Designing a minibinder against an Actinomycetes TIM-barrel domain-containing protein

This site mixes nonpolar side chains, charged groups and exposed strand backbone. A binder must cover the nonpolar surface while replacing the hydrogen bonds that polar groups lose when water is displaced. The target is a TIM-barrel domain-containing protein from Actinomycetes, possibly a single domain of it. All structures and binding effects here are computed, not measured.

Target sequence: MPYLHQLGVDAARTGIPLLRPMALEFPDDPAVAYLDRQYMLGPSLLVAPVMSASGEVEFYLPDGEWTSLLSGEHVTGGRWRRENHGFETLPLYVRPGAVLAWGAREDRPDYDYLDGLELRVFPGGSGTREVVVTTPDGRSETFEVDLDTASD

The starting binder has 67 residues, with one strand and two helices: SARVRVQRSISREPALEFLASVFRQEFYRQVAEYGLSPEQQAELRAEMDAEHRRIARVIENHFRRHQ

Predicted complex (target, then binder):
């Protein structure tokens, strides 16, 4: 697939992998080992480009409850999906238990800013997870989130 | 400390904020992991900004058609 090939070429040229092949984020799922028509943006967002003129796209969602970023629909993974998209959209799916850092747009340096930070968690994750939040000035803070009790 | 809240629905603004968070955190992760020079950081940011705009446009087009 030209996309994954170009990703590898860009990484060799710059040493900077922009996008992640599925196997990097799901190393224990053999169904994703050679998928080249979908990718991850960071650890949490699955993207499947539409490459057909008909708008039809087939893509694989790994196990767990995924959330469509566009519609908000909760979708059971562990299976292939087929969707039809117009010319200006494509599948975008949020990984189970992904985290949105609310209010992280503050430019002022202050640890009080981080003390009031709100984390929004997408459903489908479980257990306790360490979540790293990076501030605009490049500092990182680590939070422990219990996904089983994150219903408040 | 941080307060934790379950994301119960998706609208335009939370979707765009999640996307921005993904790109911001990935940028800083790569800078730290690869020890990027200022020139490499600028190239990475330019490439990430282009992809960020592309995906943000998909989100905007979707909500325009359904809002």
């Amino acid at each position: 697939m030209p996309y994954l090939h170009q990703l590898g070429v860009d990484a060799a040229r710059t040493g900077i992998p922009l996008l992640r092949p599925m196997a990097l984020e799901f190393p224990d799922d053999p169904a994703v080992a050679y998928l080249d028509r979908q990718y991850m943006l960071g650890p949490s967002l699955l993207v499947a480009p539409v490459m057909s003129a008909s708008g039809e796209v087939e893509f694989y969602l790994p196990d767990g409850e995924w959330t469509s970023l566009l519609s908000g629909e909760h979708v059971t993974g562990g299976r292939w999906r087929r969707e039809n998209h117009g010319f200006e959209t494509l599948p975008l799916y949020v990984r189970p238990g992904a985290v949105l850092a609310w209010g992280a747009r503050e430019d002022r340096p202050d640890y009080d800013y981080l003390d009031g930070l709100e984390l929004r968690v997408f459903p489908g994750g479980s257990g306790t997870r360490e979540v790293v939040v990076t501030t605009p000035d490049g500092r990182s803070e680590t939070f422990e989130v219990d996904l089983d009790t994150a219903s408040d | 400390s941080a307060r934790v809240r379950v994301q119960r629905s998706i609208s335009r603004e939370p979707a765009l904020e999640f996307l921005a968070s993904v790109f911001r955190q990935e940028f800083y992760r790569q800078v730290a992991e690869y020890g990027l020079s200022p020139e490499q950081q600028a190239e990475l940011r330019a490439e990430m900004d282009a992809e960020h705009r592309r995906i943000a446009r998909v989100i905007e087009n979707h909500f325009r058609r359904h809002q």

Each variant is made from the current lead, initially this starting binder, and compared with it. Substitutions always refer to the binder.

1. Does S1D+Q40N impair binding? Prediction: Yes, severely, and no reliable pose emerges. The binder's terminal Ser1 hydrogen-bonds through backbone to target Asp115, while Gln40 in its second helix has no stable contact. Placing one aspartate near another may cause repulsion, though neither substitution is tested alone.

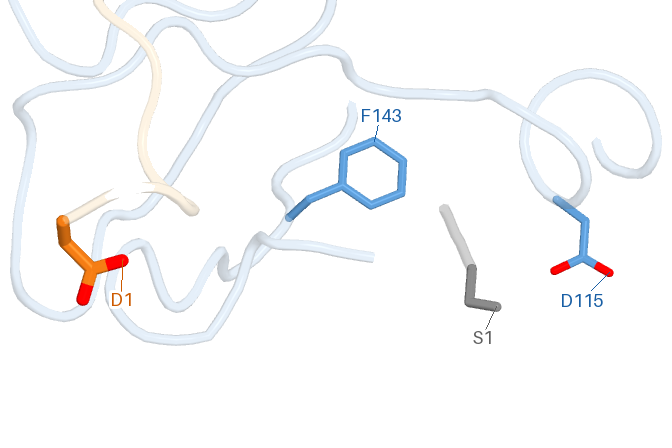
S1D overlaid on the earlier pose near target Asp115 and Phe143, with the old side chain gray, the new one orange and target residues blue. Only one of the repeated predictions is pictured each time, with dashes for its possible hydrogen bonds; the text follows the consensus of the predictions, so the two can differ.

2. True or false: with Q7L+L44W, the binder no longer binds as well as the current lead. Prediction: False; it binds better. Just past the strand, Leu7 keeps glutamine's backbone hydrogen bond to target Val121 and its contact with Phe122. In the second helix, Trp44 covers target Ile16, Pro17 and Leu18, where leucine reaches only Ile16. Broader nonpolar burial plausibly helps, and both substitutions enter the lead.

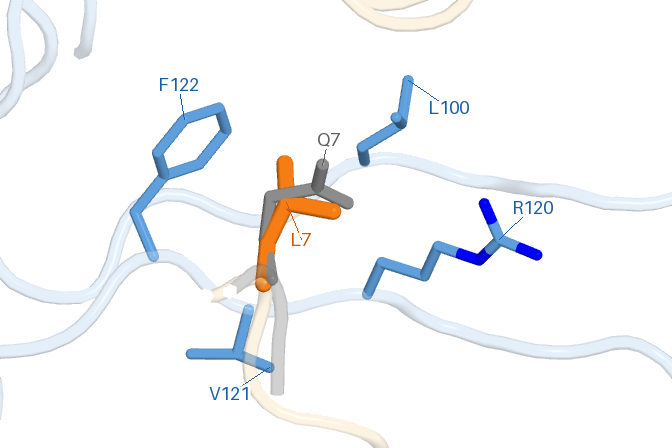
Q7L beside target Arg120, Val121 and Phe122.

3. What happens to affinity when R54H+R57M is introduced? Prediction: Affinity rises. Both positions lie in the second helix. Arg54 hydrogen-bonds to target Tyr3 and Tyr39, whereas His54 only grazes Leu90; neither residue at binder position 57 makes a lasting contact. These local changes do not explain the gain, although binder Arg8 acquires a salt bridge to target Asp152 elsewhere. The pair is carried forward.

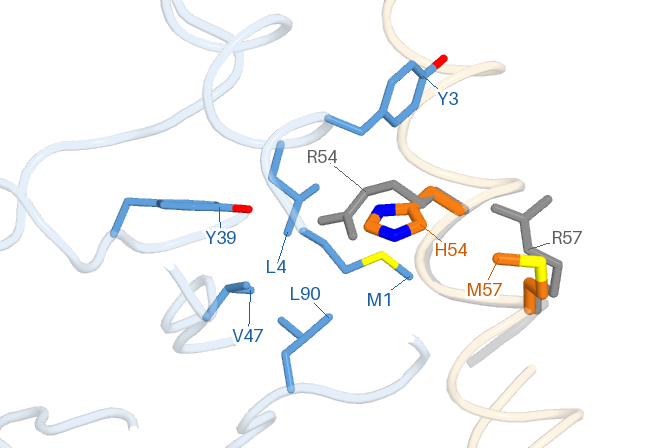
R54H+R57M with target Tyr3, Tyr39 and Leu90.

4. Tell me if R29F+E47P compromises binding. Prediction: Yes, heavily, leaving no dependable pose. Arg29 in the first helix sits near the like-charged target Arg20, and Glu47 in the second only brushes the target around Asp10. Proline lacks the amide hydrogen a helix needs, so distortion could outweigh any relief of repulsion.

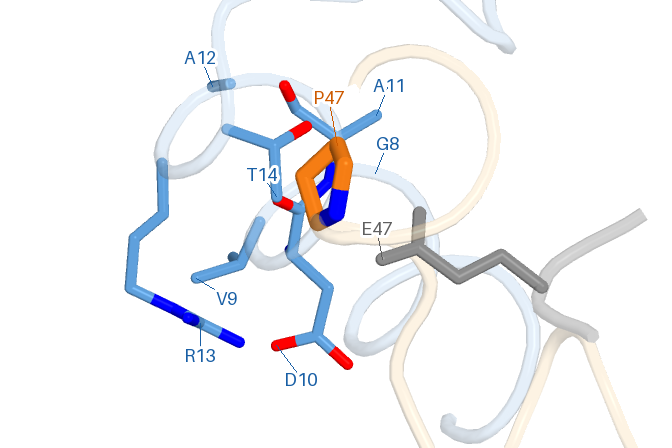
E47P overlaid on the earlier pose near target Asp10, Ala11 and Arg13.

5. Does L7P+F63W impair binding? Prediction: Yes, greatly, and the pose becomes uncertain. Binder Leu7 rests against target Arg120 and Phe122 and pairs its backbone with Val121. Proline may disrupt that pairing. Tryptophan also adds bulk late in the second helix, where Phe63 skims target Leu69 and Leu70, so the cause is unresolved.

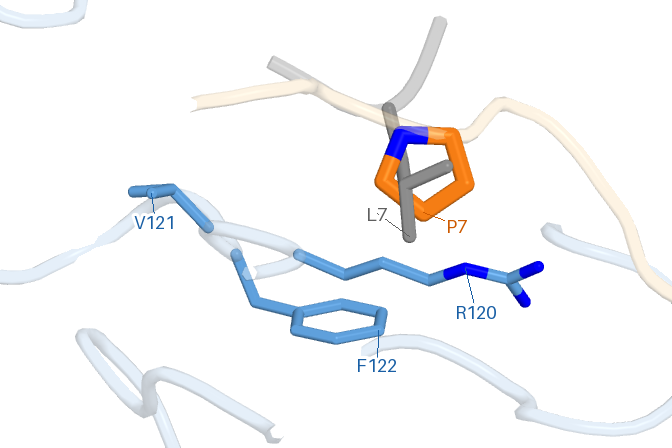
L7P beside target Arg120, Val121 and Phe122.

6. True or false: with A15G+E26Q, the binder falls behind the current lead. Prediction: True, far behind, with no trustworthy pose. In the first helix, Ala15 touches target Leu69 and Glu26 forms a salt bridge with target Arg20. Glycine removes a methyl group and tends to loosen helices, while glutamine removes the charge; either could matter.

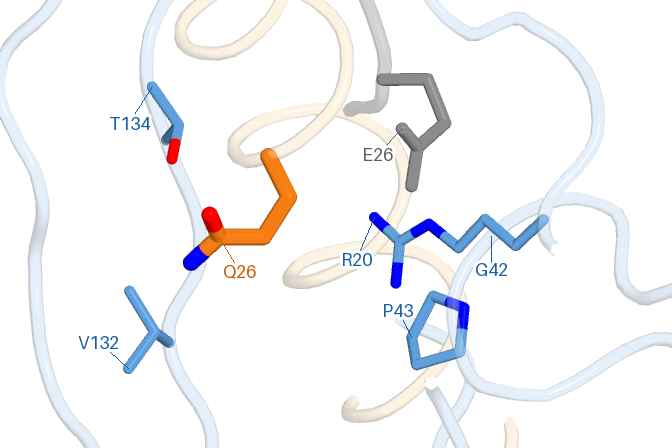
E26Q overlaid on the earlier pose near target Arg20, Gly42 and Pro43.

7. What happens to affinity when V6L is introduced? Prediction: Affinity rises. Val6 in the binder's strand contacts target Ala150 and Ser151. Leu6 trades Ala150 for Pro123 and adds a backbone hydrogen bond to Ser151. Its longer reach appears to seat the strand better, and it joins the lead.

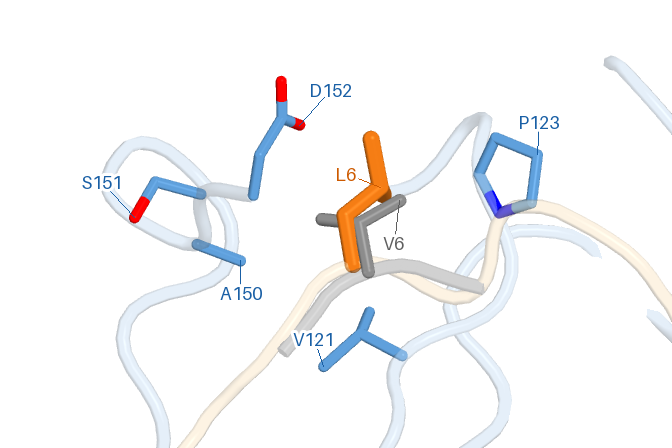
V6L among target Pro123, Ala150 and Ser151.

8. Tell me if R5Y+R24N compromises binding. Prediction: Yes, substantially. In the strand, Tyr5 retains backbone pairing with target Leu119 and Val121 but loses arginine's salt bridge to Glu118. In the first helix, Asn24 hydrogen-bonds to target Glu106, giving up arginine's backbone bond to Thr134 and its packing from Thr134 to Pro136. The new contacts seem to be poor compensation.

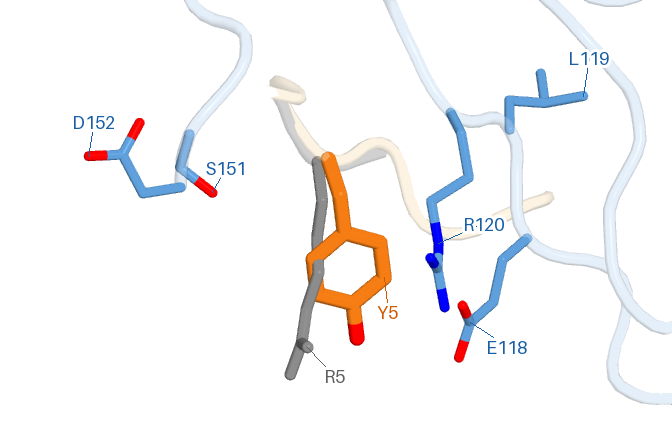
R5Y beside target Glu118, Leu119 and Arg120.

9. Does L7F+Y34H impair binding? Prediction: Yes, binding is impaired. Binder Phe7 keeps leucine's contacts and adds target Trp102. His34 in the first helix still meets target Ile16 but loses tyrosine's contact with Ala11. Binder Arg24 also lets go of target Thr134. The larger ring may shift the binder, or the smaller one may pack less well.

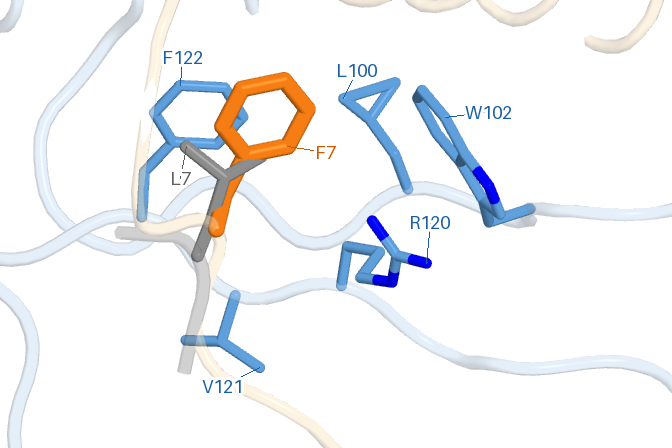
L7F near target Trp102, Arg120 and Phe122.

10. True or false: with E17V, the binder no longer binds as well. Prediction: True; it binds much less well and lacks a credible pose. Glu17 in the first helix lies against target Leu100 and Trp102 while forming a salt bridge with Arg105. Short, uncharged valine probably cannot do both jobs, and it is less suited to a helix.

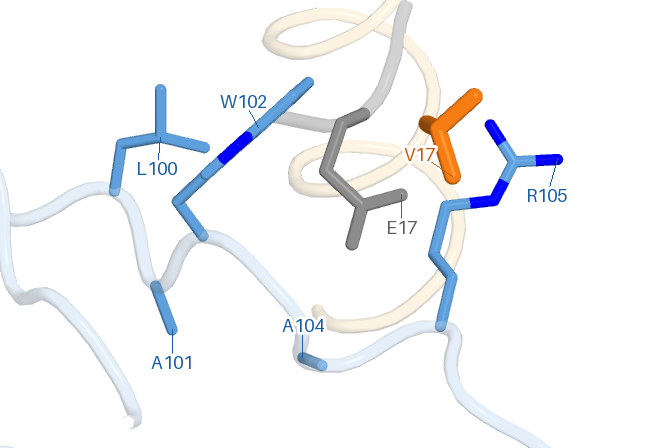
E17V overlaid on the earlier pose near target Leu100, Trp102 and Arg105.

11. What happens to affinity when A2V+M48F is introduced? Prediction: Affinity falls steeply, with no reliable pose. Ala2, just before the strand, nestles against target Leu117, Leu119 and Phe143. Met48 in the second helix meets target Leu18. Both replacements are bulkier and less adaptable, suggesting crowding at one site or both.

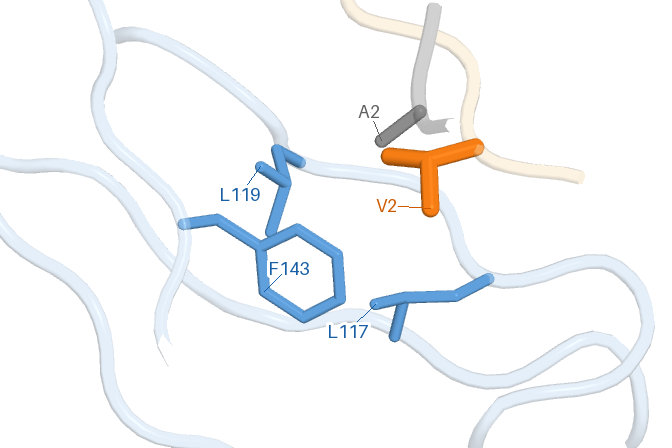
A2V beside target Leu117, Leu119 and Phe143.

12. Tell me if F23E+Q25N compromises binding. Prediction: Yes, severely, and the binder cannot be placed with confidence. In the first helix, Phe23 covers target Leu18 and Leu41, while Gln25 only glances off Val132 and Thr134. The cost of burying a carboxylate against leucines is the likelier cause, though the pair cannot prove it.

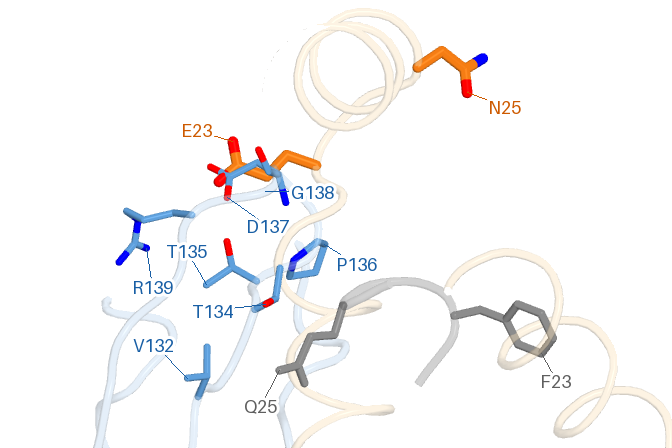
F23E+Q25N overlaid on the earlier pose near target Val132, Thr134 and Pro136.

13. Does F18A impair binding? Prediction: Yes, drastically, leaving no settled pose. Phe18 in the first helix fills a hydrophobic pocket of target Leu45, Leu69, Val94, Leu100 and Phe122. Alanine presumably leaves most of it empty.

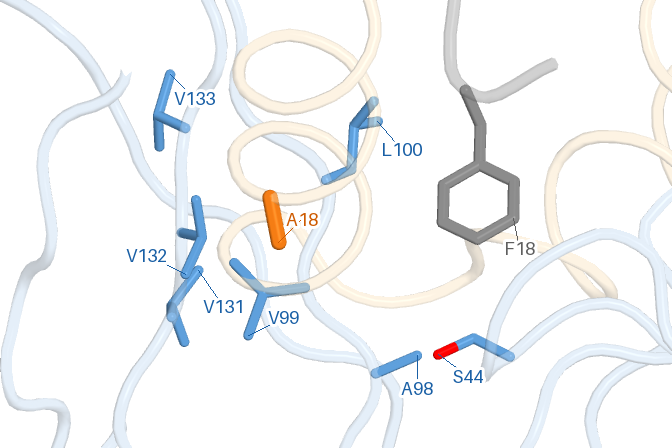
F18A overlaid on the earlier pose near target Ser44, Ala98 and Leu100.

14. True or false: with E26Q alone, the binder no longer matches the current lead. Prediction: True, by a wide margin, and the pose is unreliable. Binder Glu26 touches target Gly42 and pairs with Arg20. Glutamine has nearly the same shape, which points to the charge as the important feature. This substitution could by itself account for variant 6.

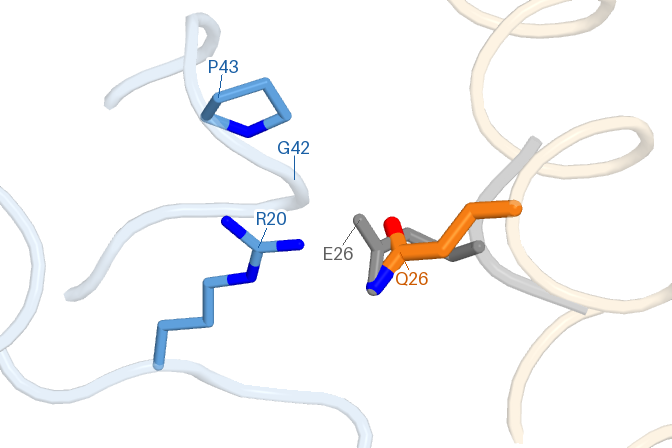
E26Q overlaid on the earlier pose beside target Arg20, Gly42 and Pro43.

15. What happens to affinity when E47L is introduced? Prediction: Affinity falls. Glu47 in the second helix has no persistent contact in the current lead. Leu47 touches target Asp10, a poor partner for a nonpolar group. Binder Arg24 also loses its hold on target Thr134, so the cause may not be purely local.

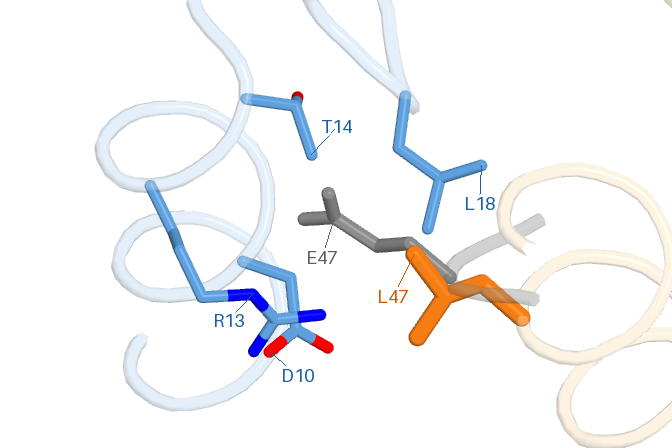
E47L near target Asp10, Arg13 and Leu18.

16. Tell me if R3Q+F18L compromises binding. Prediction: Yes, greatly. In the strand, Gln3 keeps arginine's backbone bond to target Leu119 but loses the one to Leu117. Leucine at binder position 18 gains target Trp102 but no longer reaches Leu45 or Val94. An underfilled pocket would agree with F18A, although looser strand pairing may contribute.

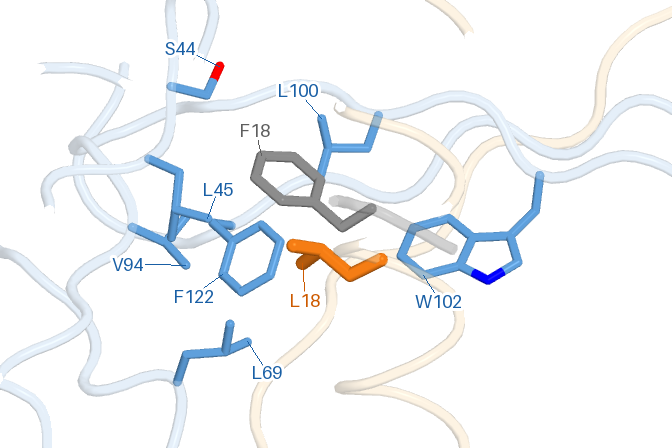
F18L among target Leu45, Leu69, Val94, Leu100 and Phe122.

17. Does V4I+H62L impair binding? Prediction: Yes, badly, with no dependable pose. Val4 in the strand fits against target Leu119, Val145 and Ala150. His62 in the second helix rests on target Leu70 and hydrogen-bonds to its backbone. Isoleucine may crowd the first site, and leucine's side chain cannot supply the bond at the second.

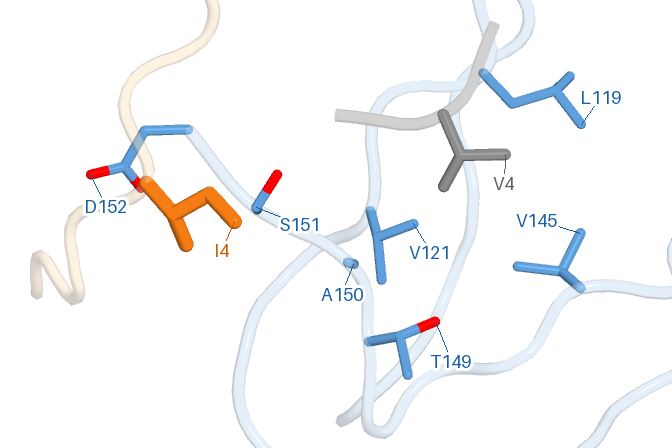
V4I overlaid on the earlier pose near target Leu119, Val145 and Ala150.

18. True or false: with F18E+R24A, the binder no longer binds as well. Prediction: True; it binds far less well, and its placement is uncertain. Glutamate offers a charge to the nonpolar pocket that binder Phe18 fills, while alanine removes binder Arg24's reach to target Thr134 through Pro136. The pocket mismatch could be enough, given F18A.

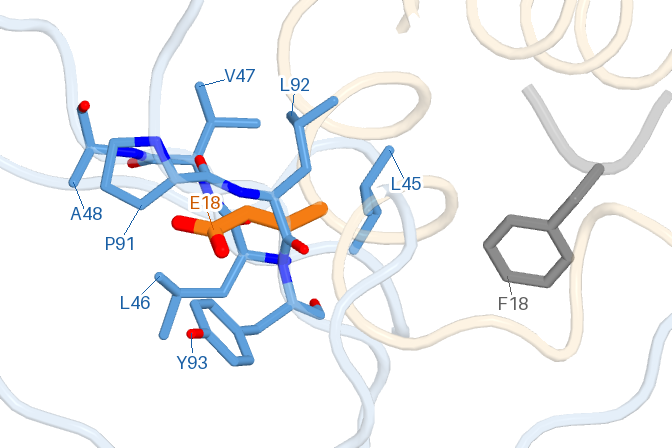
F18E overlaid on the earlier pose near target Leu45, Val47 and Leu92.

19. What happens to affinity when L6A+I10S is introduced? Prediction: Affinity drops sharply, and no convincing pose remains. Leu6 in the strand contacts target Pro123 and Ser151, and Ile10 in the following loop contacts target Leu69 and Gly72. Shortening both probably strips away nonpolar packing, consistent with leucine's advantage over valine at position 6.

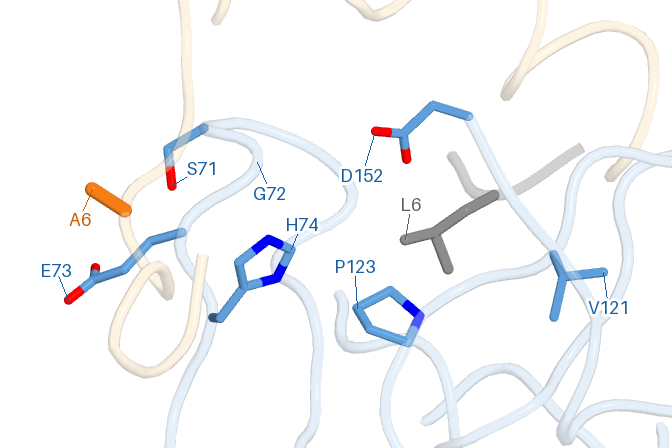
L6A overlaid on the earlier pose near target Val121, Pro123 and Asp152.

The best design is variant 7, carrying V6L+Q7L+L44W+R54H+R57M. It has a confidently modelled interface and is predicted to bind far better than the starting binder.

Final sequence: SARVRLLRSISREPALEFLASVFRQEFYRQVAEYGLSPEQQAEWRAEMDAEHRHIAMVIENHFRRHQ

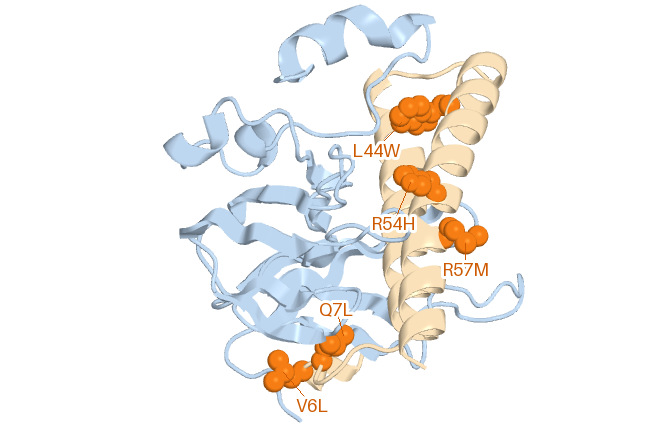
The final complex, with the target pale blue, the binder pale orange and side chains that differ from the start shown as orange spheres.

The predictions favor a binder whose strand pairs with the target backbone from Leu117 to Val121, with leucine at binder position 6 reaching target Pro123. In the first helix, they favor a large aromatic at position 18 to fill the pocket around target Leu45 and Val94, and acids at 17 and 26 to meet target Arg105 and Arg20. Single substitutions support these four side-chain choices.

Paired substitutions give weaker support for the rest of the binder: small Ala2 and Val4; nonpolar Leu7, Ile10, Phe23 and Met48; broad Trp44 over target Ile16 through Leu18; Arg5 facing target Glu118; and Arg24 and His62 bonding to target backbone. The predictions argue against shrinking the pocket's aromatic, neutralizing the paired acids or putting leucine beside target Asp10. More tentatively, they disfavor burying charge against leucines, enlarging snugly fitted residues, and placing proline within a helix or where the backbone pairs with the target.